# Reading an antibody interface with ribosomal protein uL23

The target was large ribosomal subunit protein uL23 from Methanothermobacter thermautotrophicus: MDPYAVIMKPHVTEKSMNLIDQNNELAFVVMRKSTKKDVRRAFEELFAVKVERVNTQVTPRGQKIAYIKLAKEHSAEDIAVKLGVF

The starting antibody Fv was: VH: EVQLVQSGAEVKKPGASVKVSCKASGYTFNDYWLHWVRQAPGQGLEWIGGIFPGFDITKYRQKFQGRVTMTADTSTSTVYMELSSLRSEDTAVYYCARETMGYSSSRLLSWIDVWGQGTLVTVSS VL: DVQVTQSPSSLSASVGDRVTITCRSSQSIDDSKGNSDLSWYLHKPGKAPQLLIYEVSKLASGVPDRFSGSGSGTDFTLTISSLQPEDFATYYCMQAYGTKFTFGQGTKVEIK

The two are predicted to dock like this:
């Protein structure tokens, strides 16, 4: 499966920016029908990192947001810096 | 083999716009930042901005904010840079360039490993 | 914004000379793992720039071992141990820390 079909774009909010520093965690808009397993697999392929956990929620606008915590040997901040939108 | 092939030289008058293309081949287009770097006569290399086709993200040097637009066409693996309100100071060779080890690298370091052949843009009255 | 300054701006040298070019950033450019995000490029008129050194000290494919890089934090050096005729060019360092690239102003190496 195309990882970009699952991991669609960064989700940038005050909450998601705080999670980068405070919890080693990134937020992305993901495919509505994707599972947490699909998100983990796609994210690990895209960024060559180990994911500790994924939590998802659906917003009132109908978007599915994944909150993706990285294993401690990886830095969410480093990814955020390279993306340049957080 | 990774290749970046740019469109041909352009001659423009002040106030016009130019759109330069860069066709990529030999790699997964969506996985890499593609940047534009220029060199004016007698000057050093100057980074303009970049685009990440996978998330459709752009970033521009502040100097060019408002005058530059970068777009990507995934179906043709081609990036475009459009620079508007051209001045004589915009005369330069414009290079497209691939950032390697983007979001797929565990070491989050970046460098440019492949350059296009360059496109001369001349702005003269 | 991270600024990067090269020195010297130009130099004249003979074949066989040892050449040293320095690059200084306005702040540390280390990543979270202590690696510095700095690379070196060679540029000849009429040709595209060419990667020489990435990750401070790693040689790009096909680059001869007379080129070496070193440094950390804010101070970085490119060394050519024995200058060859094909090495007369302009050299650029580039920092990639953060979201944006910054090139040094360049160092032109000319034949004496």
């Amino acid at each position: 499966m195309d990882p970009y079909a699952v991991i669609m774009k960064p989700h940038v909010t005050e909450k998601s920016m705080n999670l980068i520093d405070q919890n080693n965690e990134l937020a992305f808009v993901v495919m509505r029908k994707s599972t947490k397993k699909d998100v983990r697999r796609a994210f690990e392929e895209l960024f060559a990192v180990k994911v500790e956990r994924v939590n998802t929620q659906v917003t009132p606008r109908g978007q599915k947001i994944a909150y993706i915590k990285l294993a401690k040997e990886h830095s969410a901040e480093d990814i955020a810096v390279k993306l340049g939108v957080f | 083999e990774v290749q970046l092939v740019q469109s041909g030289a352009e001659v423009k008058k002040p106030g016009a716009s130019v759109k330069v293309s860069c066709k990529a081949s030999g790699y997964t287009f969506n996985d890499y930042w593609l940047h534009w770097v220029r060199q004016a006569p007698g000057q050093g290399l100057e980074w303009i901005g970049g685009i990440f086709p996978g998330f459709d993200i752009t970033k521009y040097r502040q100097k060019f904010q408002g005058r530059v637009t970068m777009t990507a066409d995934t179906s043709t693996s081609t990036v475009y840079m459009e620079l508007s309100s051209l001045r004589s100071e915009d005369t330069a060779v414009y290079y497209c360039a691939r950032e390697t080890m983007g979001y797929s690298s565990s070491r989050l370091l970046s460098w440019i490993d492949v350059w296009g052949q360059g496109t001369l843009v001349t702005v003269s009255s | 914004d991270v600024q990067v300054t090269q020195s010297p701006s130009s130099l004249s040298a003979s074949v066989g000379d040892r050449v040293t070019i320095t690059c200084r950033s306005s702040q540390s450019i280390d990543d979270s793992k202590g690696n510095s995000d700095l690379s070196w490029y060679l540029h000849k008129p009429g040709k595209a720039p060419q990667l020489l050194i990435y990750e401070v000290s790693k040689l790009a494919s096909g680059v001869p071992d007379r080129f070496s890089g070193s440094g950390s934090g804010t101070d970085f050096t490119l060394t050519i141990s024995s200058l060859q005729p094909e090495d007369f060019a302009t050299y650029y360092c580039m920092q990639a820390y953060g979201t944006k690239f910054t090139f040094g102003q360049g160092t032109k190496v000319e034949i004496k």

Antibody residues carry H: or L: for the heavy or light chain and are numbered sequentially along each chain; target residues have no prefix. Every structure and outcome here reflects a computed view of the interface, and none was measured in a lab.

At the start, H:Phe55 lay on a largely hydrophobic patch formed by the target's Tyr4, Ile7, Met8, Pro10, Phe28, Phe47 and Leu83, while H:Asn30 and H:Asp31 hydrogen-bonded to Tyr4. Along the neighbouring helix, H:Leu108 rested against Asp78, Ile79 and Lys82. That lysine also formed a hydrogen bond with H:Ser110 and a salt bridge with L:Asp37.

## The target's C-terminal end and Tyr4

The mutant H:Ser105Gly/L:Gly34Tyr/L:Ala96Ser scored above the starting design. In CDR-L1, the new tyrosine reached Val81 and Phe86, where glycine had made no lasting contact. H:Gly105 in CDR-H3 only brushed Glu73, and L:Ser96 in CDR-L3 grazed Lys82 as alanine had. Added hydrophobic packing may have helped, but the edits were not separated. All three were carried forward.

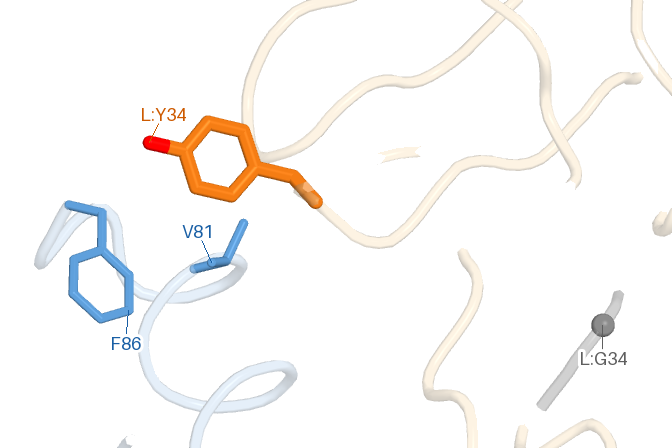
L:Gly34Tyr beside Val81 and Phe86, with the old side chain gray, the new one orange and target residues blue. These views use one predicted model apiece and draw its polar contacts as dashes; some don't hold up in repeat predictions, and the text doesn't count them.

H:Asn30Thr scored about level with the best design so far and was not kept. Both small polar residues at this CDR-H1 position lay against Tyr4 and hydrogen-bonded to it through their backbone, which probably explains the tolerance.

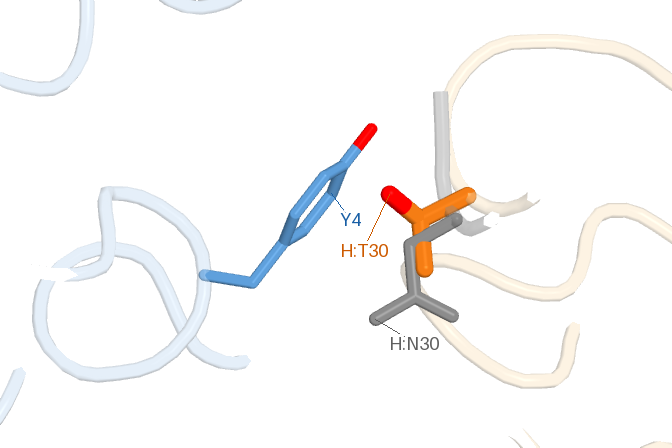
H:Asn30Thr next to the target's Tyr4.

H:Gly54Tyr/H:Arg107Asn was predicted to weaken binding. The CDR-H2 tyrosine engaged Tyr4 and Leu46, where glycine had only skimmed Tyr4, but H:Asn30 and H:Asp31 lost their hydrogen bonds to Tyr4. In CDR-H3, neutral asparagine gave up the arginine's salt bridge to Asp78. Either loss could have outweighed the new packing.

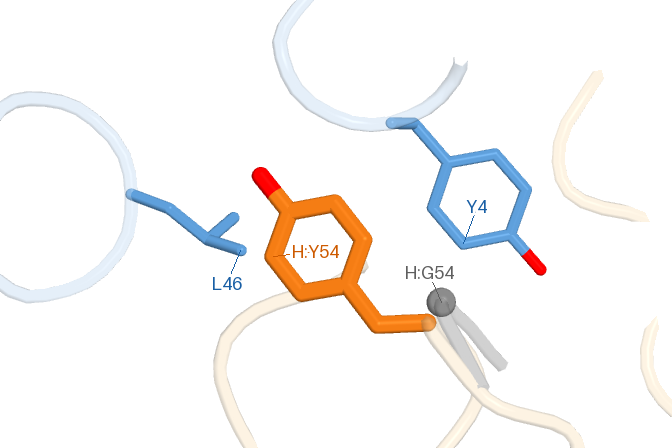
H:Gly54Tyr with Tyr4 and Leu46.

## The hydrophobic patch and the neighbouring helix

H:Ser106Gly/L:Ser36Asn/L:Ser96Ile scored far below the best design so far. The antibody could no longer be placed reliably on the target. The old contacts explained little: H:Ser106 had brushed Glu73, Ser75 and Asp78, L:Ser96 had grazed Lys82, and L:Ser36 had no regular partner. A looser CDR-H3 or crowding near Lys82 were possible causes.

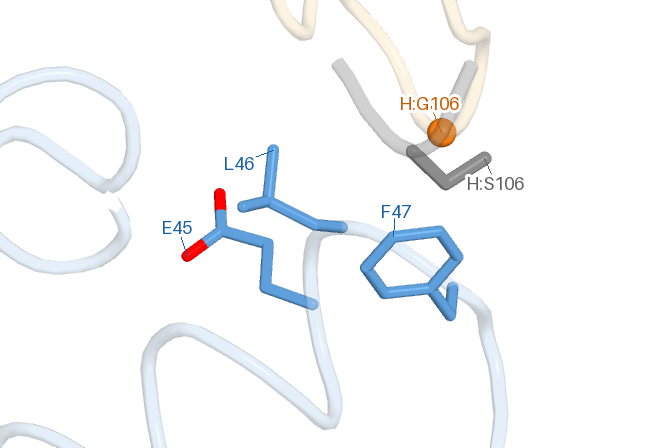
H:Ser106Gly with Glu45, Leu46 and Phe47, the old binder overlaid on the new pose.

A much weaker binder was expected from H:Gly54Thr/H:Ile57Trp/H:Ser110Tyr. Previously, H:Gly54 had sat beside Tyr4, H:Ile57 had leaned on Leu83, and H:Ser110 had hydrogen-bonded to Lys82. Every edit added bulk, so crowding was plausible, but the modelled arrangement was too uncertain to check.

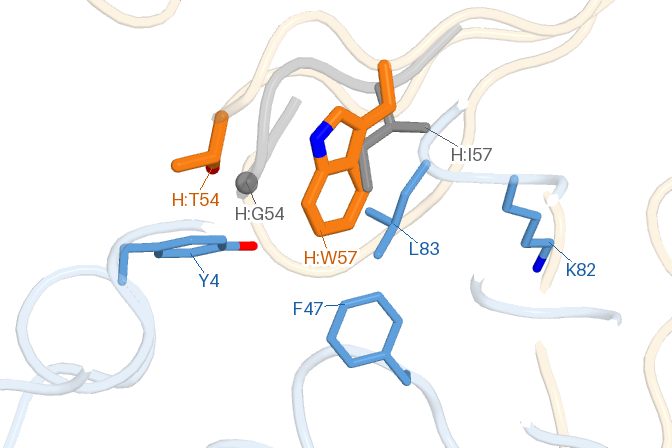
H:Ile57Trp and H:Gly54Thr with Tyr4, Phe47, Lys82 and Leu83, the old binder overlaid on the new pose.

H:Phe55Met/H:Lys59Met/L:Gly98Leu was predicted to weaken binding greatly, and it gave no dependable binding mode. The H:Phe55 ring in CDR-H2 had spanned the hydrophobic patch, which a slender, flexible methionine might fill poorly. However, H:Lys59 had hydrogen-bonded to the Gly84 backbone, and the L:Gly98 backbone to Lys82, so any of the edits could have mattered.

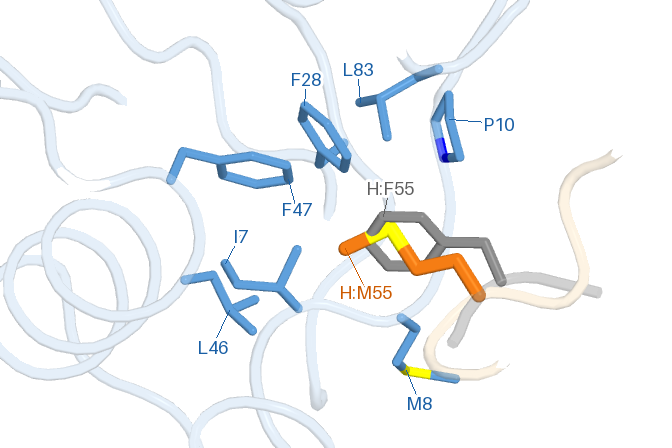
H:Phe55Met among Ile7, Met8, Pro10, Phe28, Leu46, Phe47 and Leu83.

With H:Trp33Gln/H:Leu108Tyr, the antibody scored far below the best design so far. Glutamine in CDR-H1 preserved tryptophan's hydrogen bond to the Lys82 backbone but lost the packing against Leu83. The CDR-H3 tyrosine stayed on the helix, trading leucine's backbone hydrogen bond to Asp78 for a bond to the Phe47 backbone, which H:Tyr103 relinquished. The salt bridge from H:Glu99 to Lys82 also disappeared, and H:Asp31 came near the like-charged Asp2 and Glu45, suggesting a broadly disturbed fit.

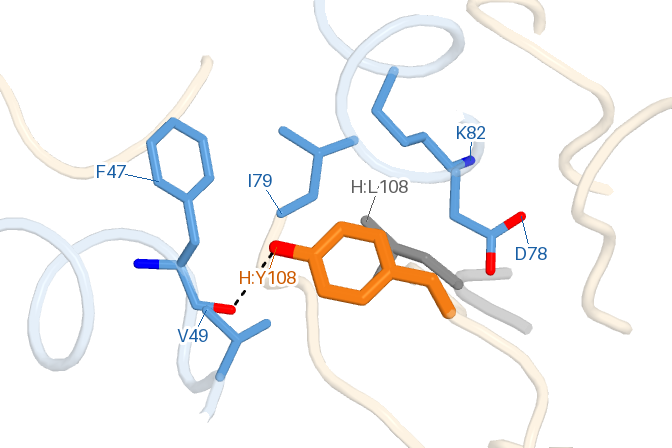
H:Leu108Tyr with Phe47, Val49, Asp78, Ile79 and Lys82.

H:Trp33Phe was predicted to strengthen binding and was carried forward. Phenylalanine could not make tryptophan's hydrogen bond to the Lys82 backbone, but it nestled against both Lys82 and Leu83. As a lone edit, it suggested that a compact, nonpolar ring suited this end of the helix more than the hydrogen bond did.

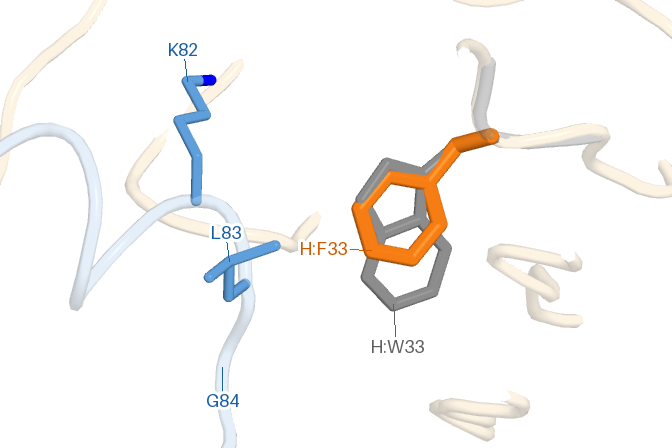
H:Trp33Phe beside Lys82, Leu83 and Gly84.

## The charged residues Asp78 and Lys82

H:Phe55Met/H:Glu99Gln/H:Arg107Asn was expected to be a far weaker binder. It removed the ring from the hydrophobic patch and neutralized the CDR-H3 residues that had formed salt bridges, H:Glu99 with Lys82 and H:Arg107 with Asp78. No trustworthy pose emerged, and the effects of shape and charge could not be separated.

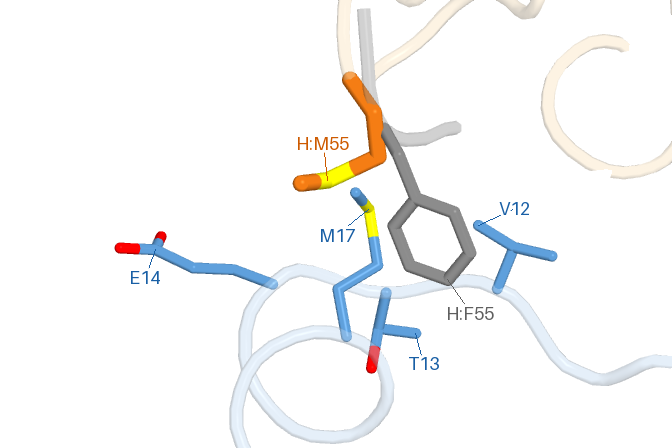
H:Phe55Met with Val12, Thr13, Glu14 and Met17, the old binder overlaid on the new pose.

H:Glu99Asp scored far below the best design so far. Aspartate kept the charge but, being one methylene shorter, apparently could not reach Lys82, and the salt bridge vanished. H:Phe55 also came away from Lys9 and Leu83, while H:Tyr103 shifted from the Phe47 backbone toward Tyr4 and Glu45. Matching the charge was not enough here.

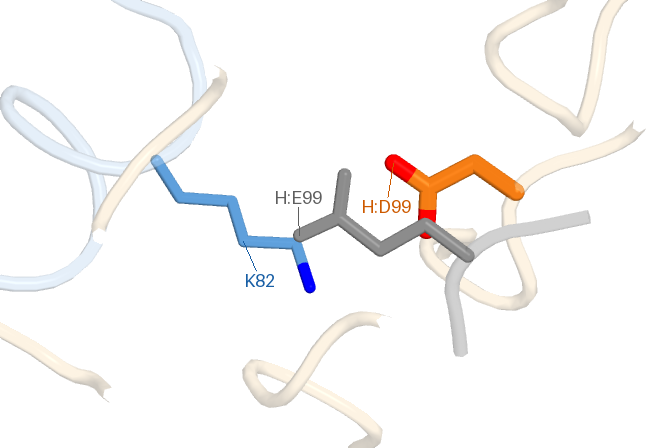
H:Glu99Asp and the target's Lys82.

For L:Asn35Ile/L:Thr99Ser, the prediction was weaker binding. Isoleucine in CDR-L1 kept asparagine's contact with Asp78 and added Lys82, while serine in CDR-L3 replaced threonine's packing against Lys82 with a hydrogen bond. Across the interface, H:Phe33 lost Leu83 and H:Phe55 lost Phe47. Those losses, or a nonpolar side chain between charged residues, may have cancelled the gains.

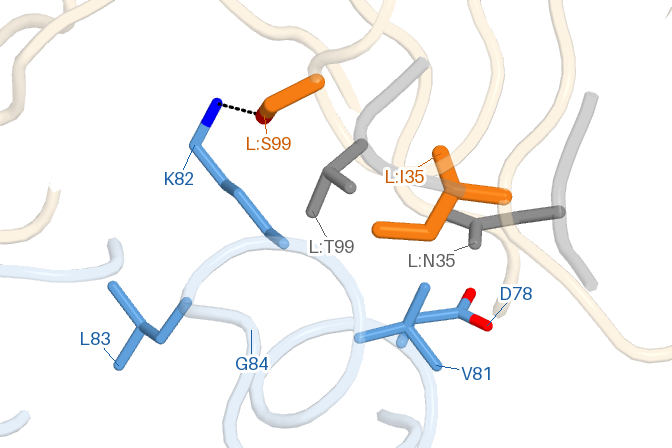
L:Asn35Ile and L:Thr99Ser with Asp78, Val81, Lys82, Leu83 and Gly84.

## The flanks at Tyr4 and Val81

H:Gly54Leu was expected to be a weaker binder. Leucine made contact with Tyr4 and Leu46, but H:Asn30 lost its hydrogen bond to Tyr4 and H:Phe55 lost its packing there. As with tyrosine earlier, a side chain at this position seemed to displace its neighbours' contacts. Glycine probably left them room or allowed a favorable loop shape.

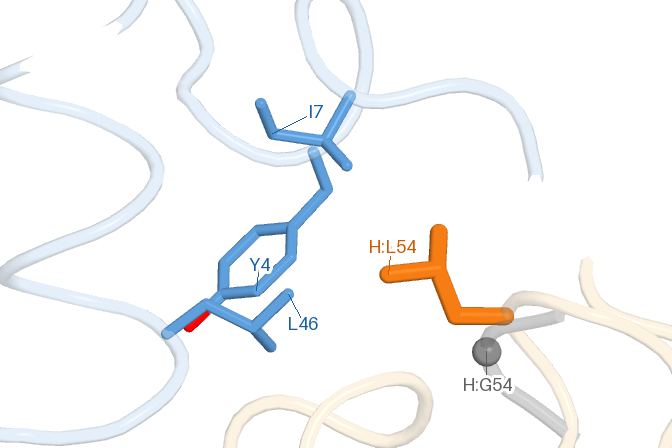
H:Gly54Leu with Tyr4, Ile7 and Leu46.

L:Tyr34Gly/L:Thr99Ser scored above the best design so far, and both edits were kept. Restoring glycine removed the tyrosine's contact with Val81, so that ring was dispensable in this setting. Serine lay against Lys82 as threonine had and added a hydrogen bond to the Val81 backbone. Lys82 switched its salt bridge from H:Glu99 to L:Asp37 and gained a hydrogen bond with the L:Ser96 backbone. This closer engagement by the light chain may explain the gain, though the same serine edit had fared differently alongside L:Asn35Ile.

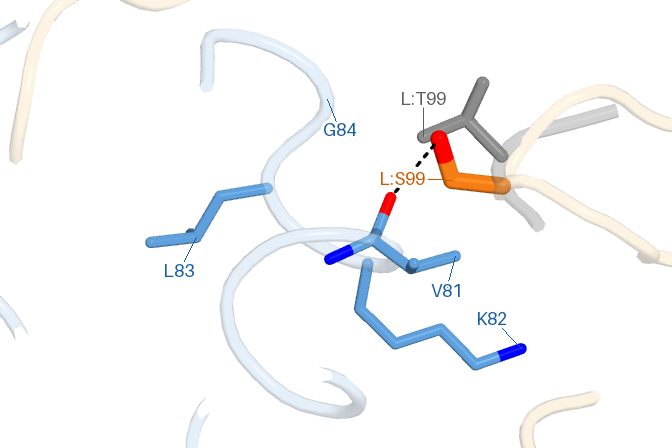
L:Thr99Ser beside Val81, Lys82, Leu83 and Gly84.

H:Phe33Trp/L:Ser36Lys/L:Ser99Thr was predicted to weaken binding. Tryptophan regained its hydrogen bond to the Lys82 backbone, threonine lost serine's bond to Val81, and the CDR-L1 lysine found no steady partner. H:Ile57 also left Leu83 and Val85. The result agreed with the earlier preference for H:Phe33 without isolating it.

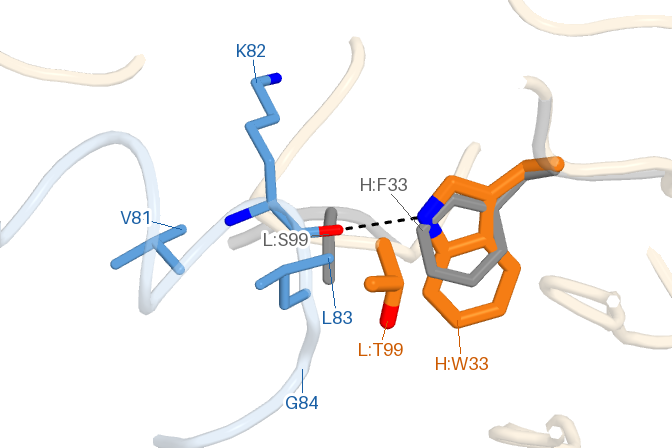
L:Ser99Thr and H:Phe33Trp around Val81, Lys82, Leu83 and Gly84.

## CDR-H3 along the helix

The pair H:Leu108Phe/L:Lys33His scored below the best design so far. Phenylalanine kept leucine's packing along the helix and reached Phe47, but the backbone hydrogen bond to Asp78 was lost, as was the contact between H:Phe55 and Phe47. The CDR-L1 histidine only skimmed Glu73 and Asp78, where lysine had made no lasting contact. The larger ring may have nudged the loop out of place.

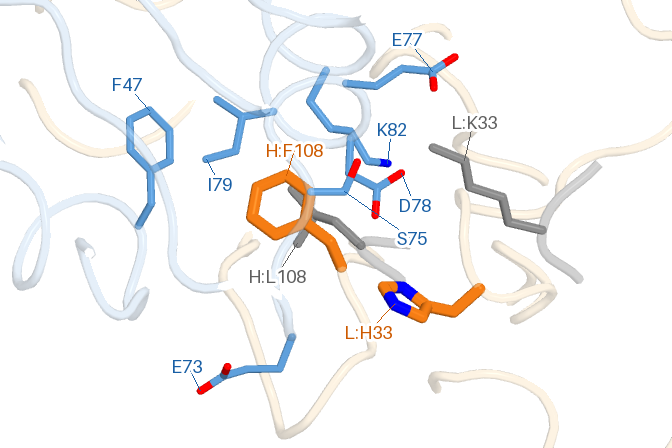
H:Leu108Phe and L:Lys33His with Phe47, Glu73, Asp78, Ile79 and Lys82.

H:Ser106Thr left predicted binding about unchanged and was not adopted. Threonine, with its extra methyl, settled against Glu73, which serine had only brushed, and H:Arg107 gained a hydrogen bond to Ser75. These contacts with a peripheral target loop apparently added little.

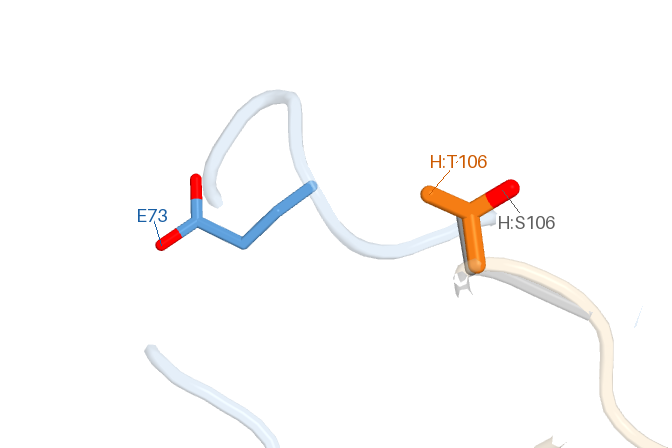
H:Ser106Thr next to Glu73.

H:Met101Asp/H:Tyr103Ser/H:Leu108Tyr was predicted to weaken binding sharply. Aspartate turned methionine's packing against Lys82 into a salt bridge. However, serine lost the contacts that H:Tyr103 had made with Ala48 and the Phe47 backbone, H:Tyr108 had no stable hold on the helix, and H:Ser110 let go of Lys82. A new charge pair seemingly could not repay so much lost CDR-H3 contact.

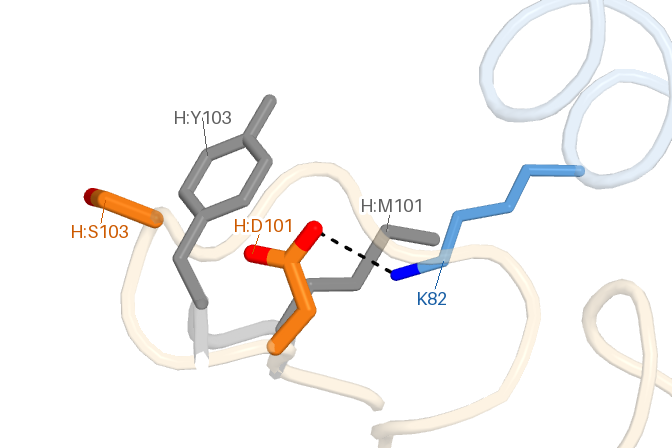
H:Tyr103Ser and H:Met101Asp with Lys82, the old binder overlaid on the new pose.

H:Asp31Met/H:Phe33Ile/H:Met101Thr was expected to be a much weaker binder. Methionine touched Tyr4 without aspartate's hydrogen bond, isoleucine met Lys82 instead of Leu83, and the shorter threonine hardly reached Lys82. The salt bridge from H:Arg107 to Asp78 also broke. The cost may have been spread over both ends of the site.

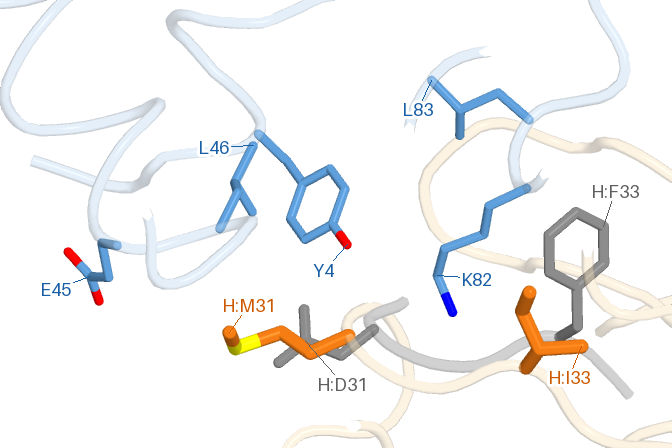
H:Asp31Met and H:Phe33Ile with Tyr4, Glu45, Leu46, Lys82 and Leu83.

H:Leu109Arg scored far below the best design so far. Direct contacts did not explain this, since leucine had merely grazed Lys82 and arginine had no steady target partner. Elsewhere, H:Phe33 lost Leu83, H:Phe55 lost Phe47 and H:Leu108 lost Ile79. Leucine may have supported the shape of CDR-H3, or a positive charge near Lys82 may have been unfavorable.

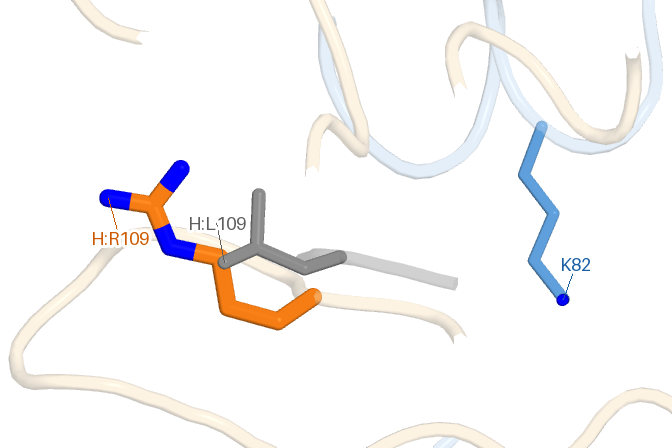
H:Leu109Arg and the target's Lys82.

## The whole interface

The best design overall differed from the start by H:Trp33Phe/H:Ser105Gly/L:Ala96Ser/L:Thr99Ser. It scored far above the starting antibody, and its interface was predicted with confidence.

Its sequence was: VH: EVQLVQSGAEVKKPGASVKVSCKASGYTFNDYFLHWVRQAPGQGLEWIGGIFPGFDITKYRQKFQGRVTMTADTSTSTVYMELSSLRSEDTAVYYCARETMGYSGSRLLSWIDVWGQGTLVTVSS VL: DVQVTQSPSSLSASVGDRVTITCRSSQSIDDSKGNSDLSWYLHKPGKAPQLLIYEVSKLASGVPDRFSGSGSGTDFTLTISSLQPEDFATYYCMQSYGSKFTFGQGTKVEIK

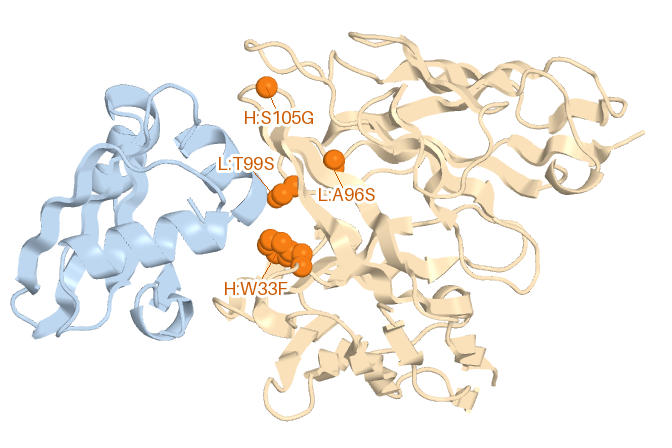
The final complex, with the target pale blue, the binder pale orange and side chains that differ from the start as orange spheres.

The predictions favored a binder that covered the hydrophobic patch and surrounded Lys82. Nonpolar side chains did the covering: H:Phe55 on the patch, H:Ile57 beside it, H:Phe33 on Leu83 and H:Leu108 along the helix. The clearest preference among these was phenylalanine over tryptophan at H:33.

Around Lys82, the favored arrangement combined an acid within reach, L:Asp37, with packing from H:Met101 and small polar residues at H:Ser110, L:Ser96 and L:Ser99. H:Lys59 bonded to its backbone. Further out, H:Asn30 and H:Asp31 held Tyr4, H:Tyr103 bonded to the Phe47 backbone, and H:Arg107 paired with Asp78.

Single edits argued against adding bulk at H:Gly54, placing arginine at H:109 or shortening H:Glu99, although that last edit was tested before Lys82 changed partners. Methionine at H:55, asparagine at H:107 and aromatics at H:108 fared poorly only in combinations, so those warnings were less certain. Overall, the predictions favored modest substitutions that fitted the existing interface over larger side chains that gained contacts at their neighbours' expense.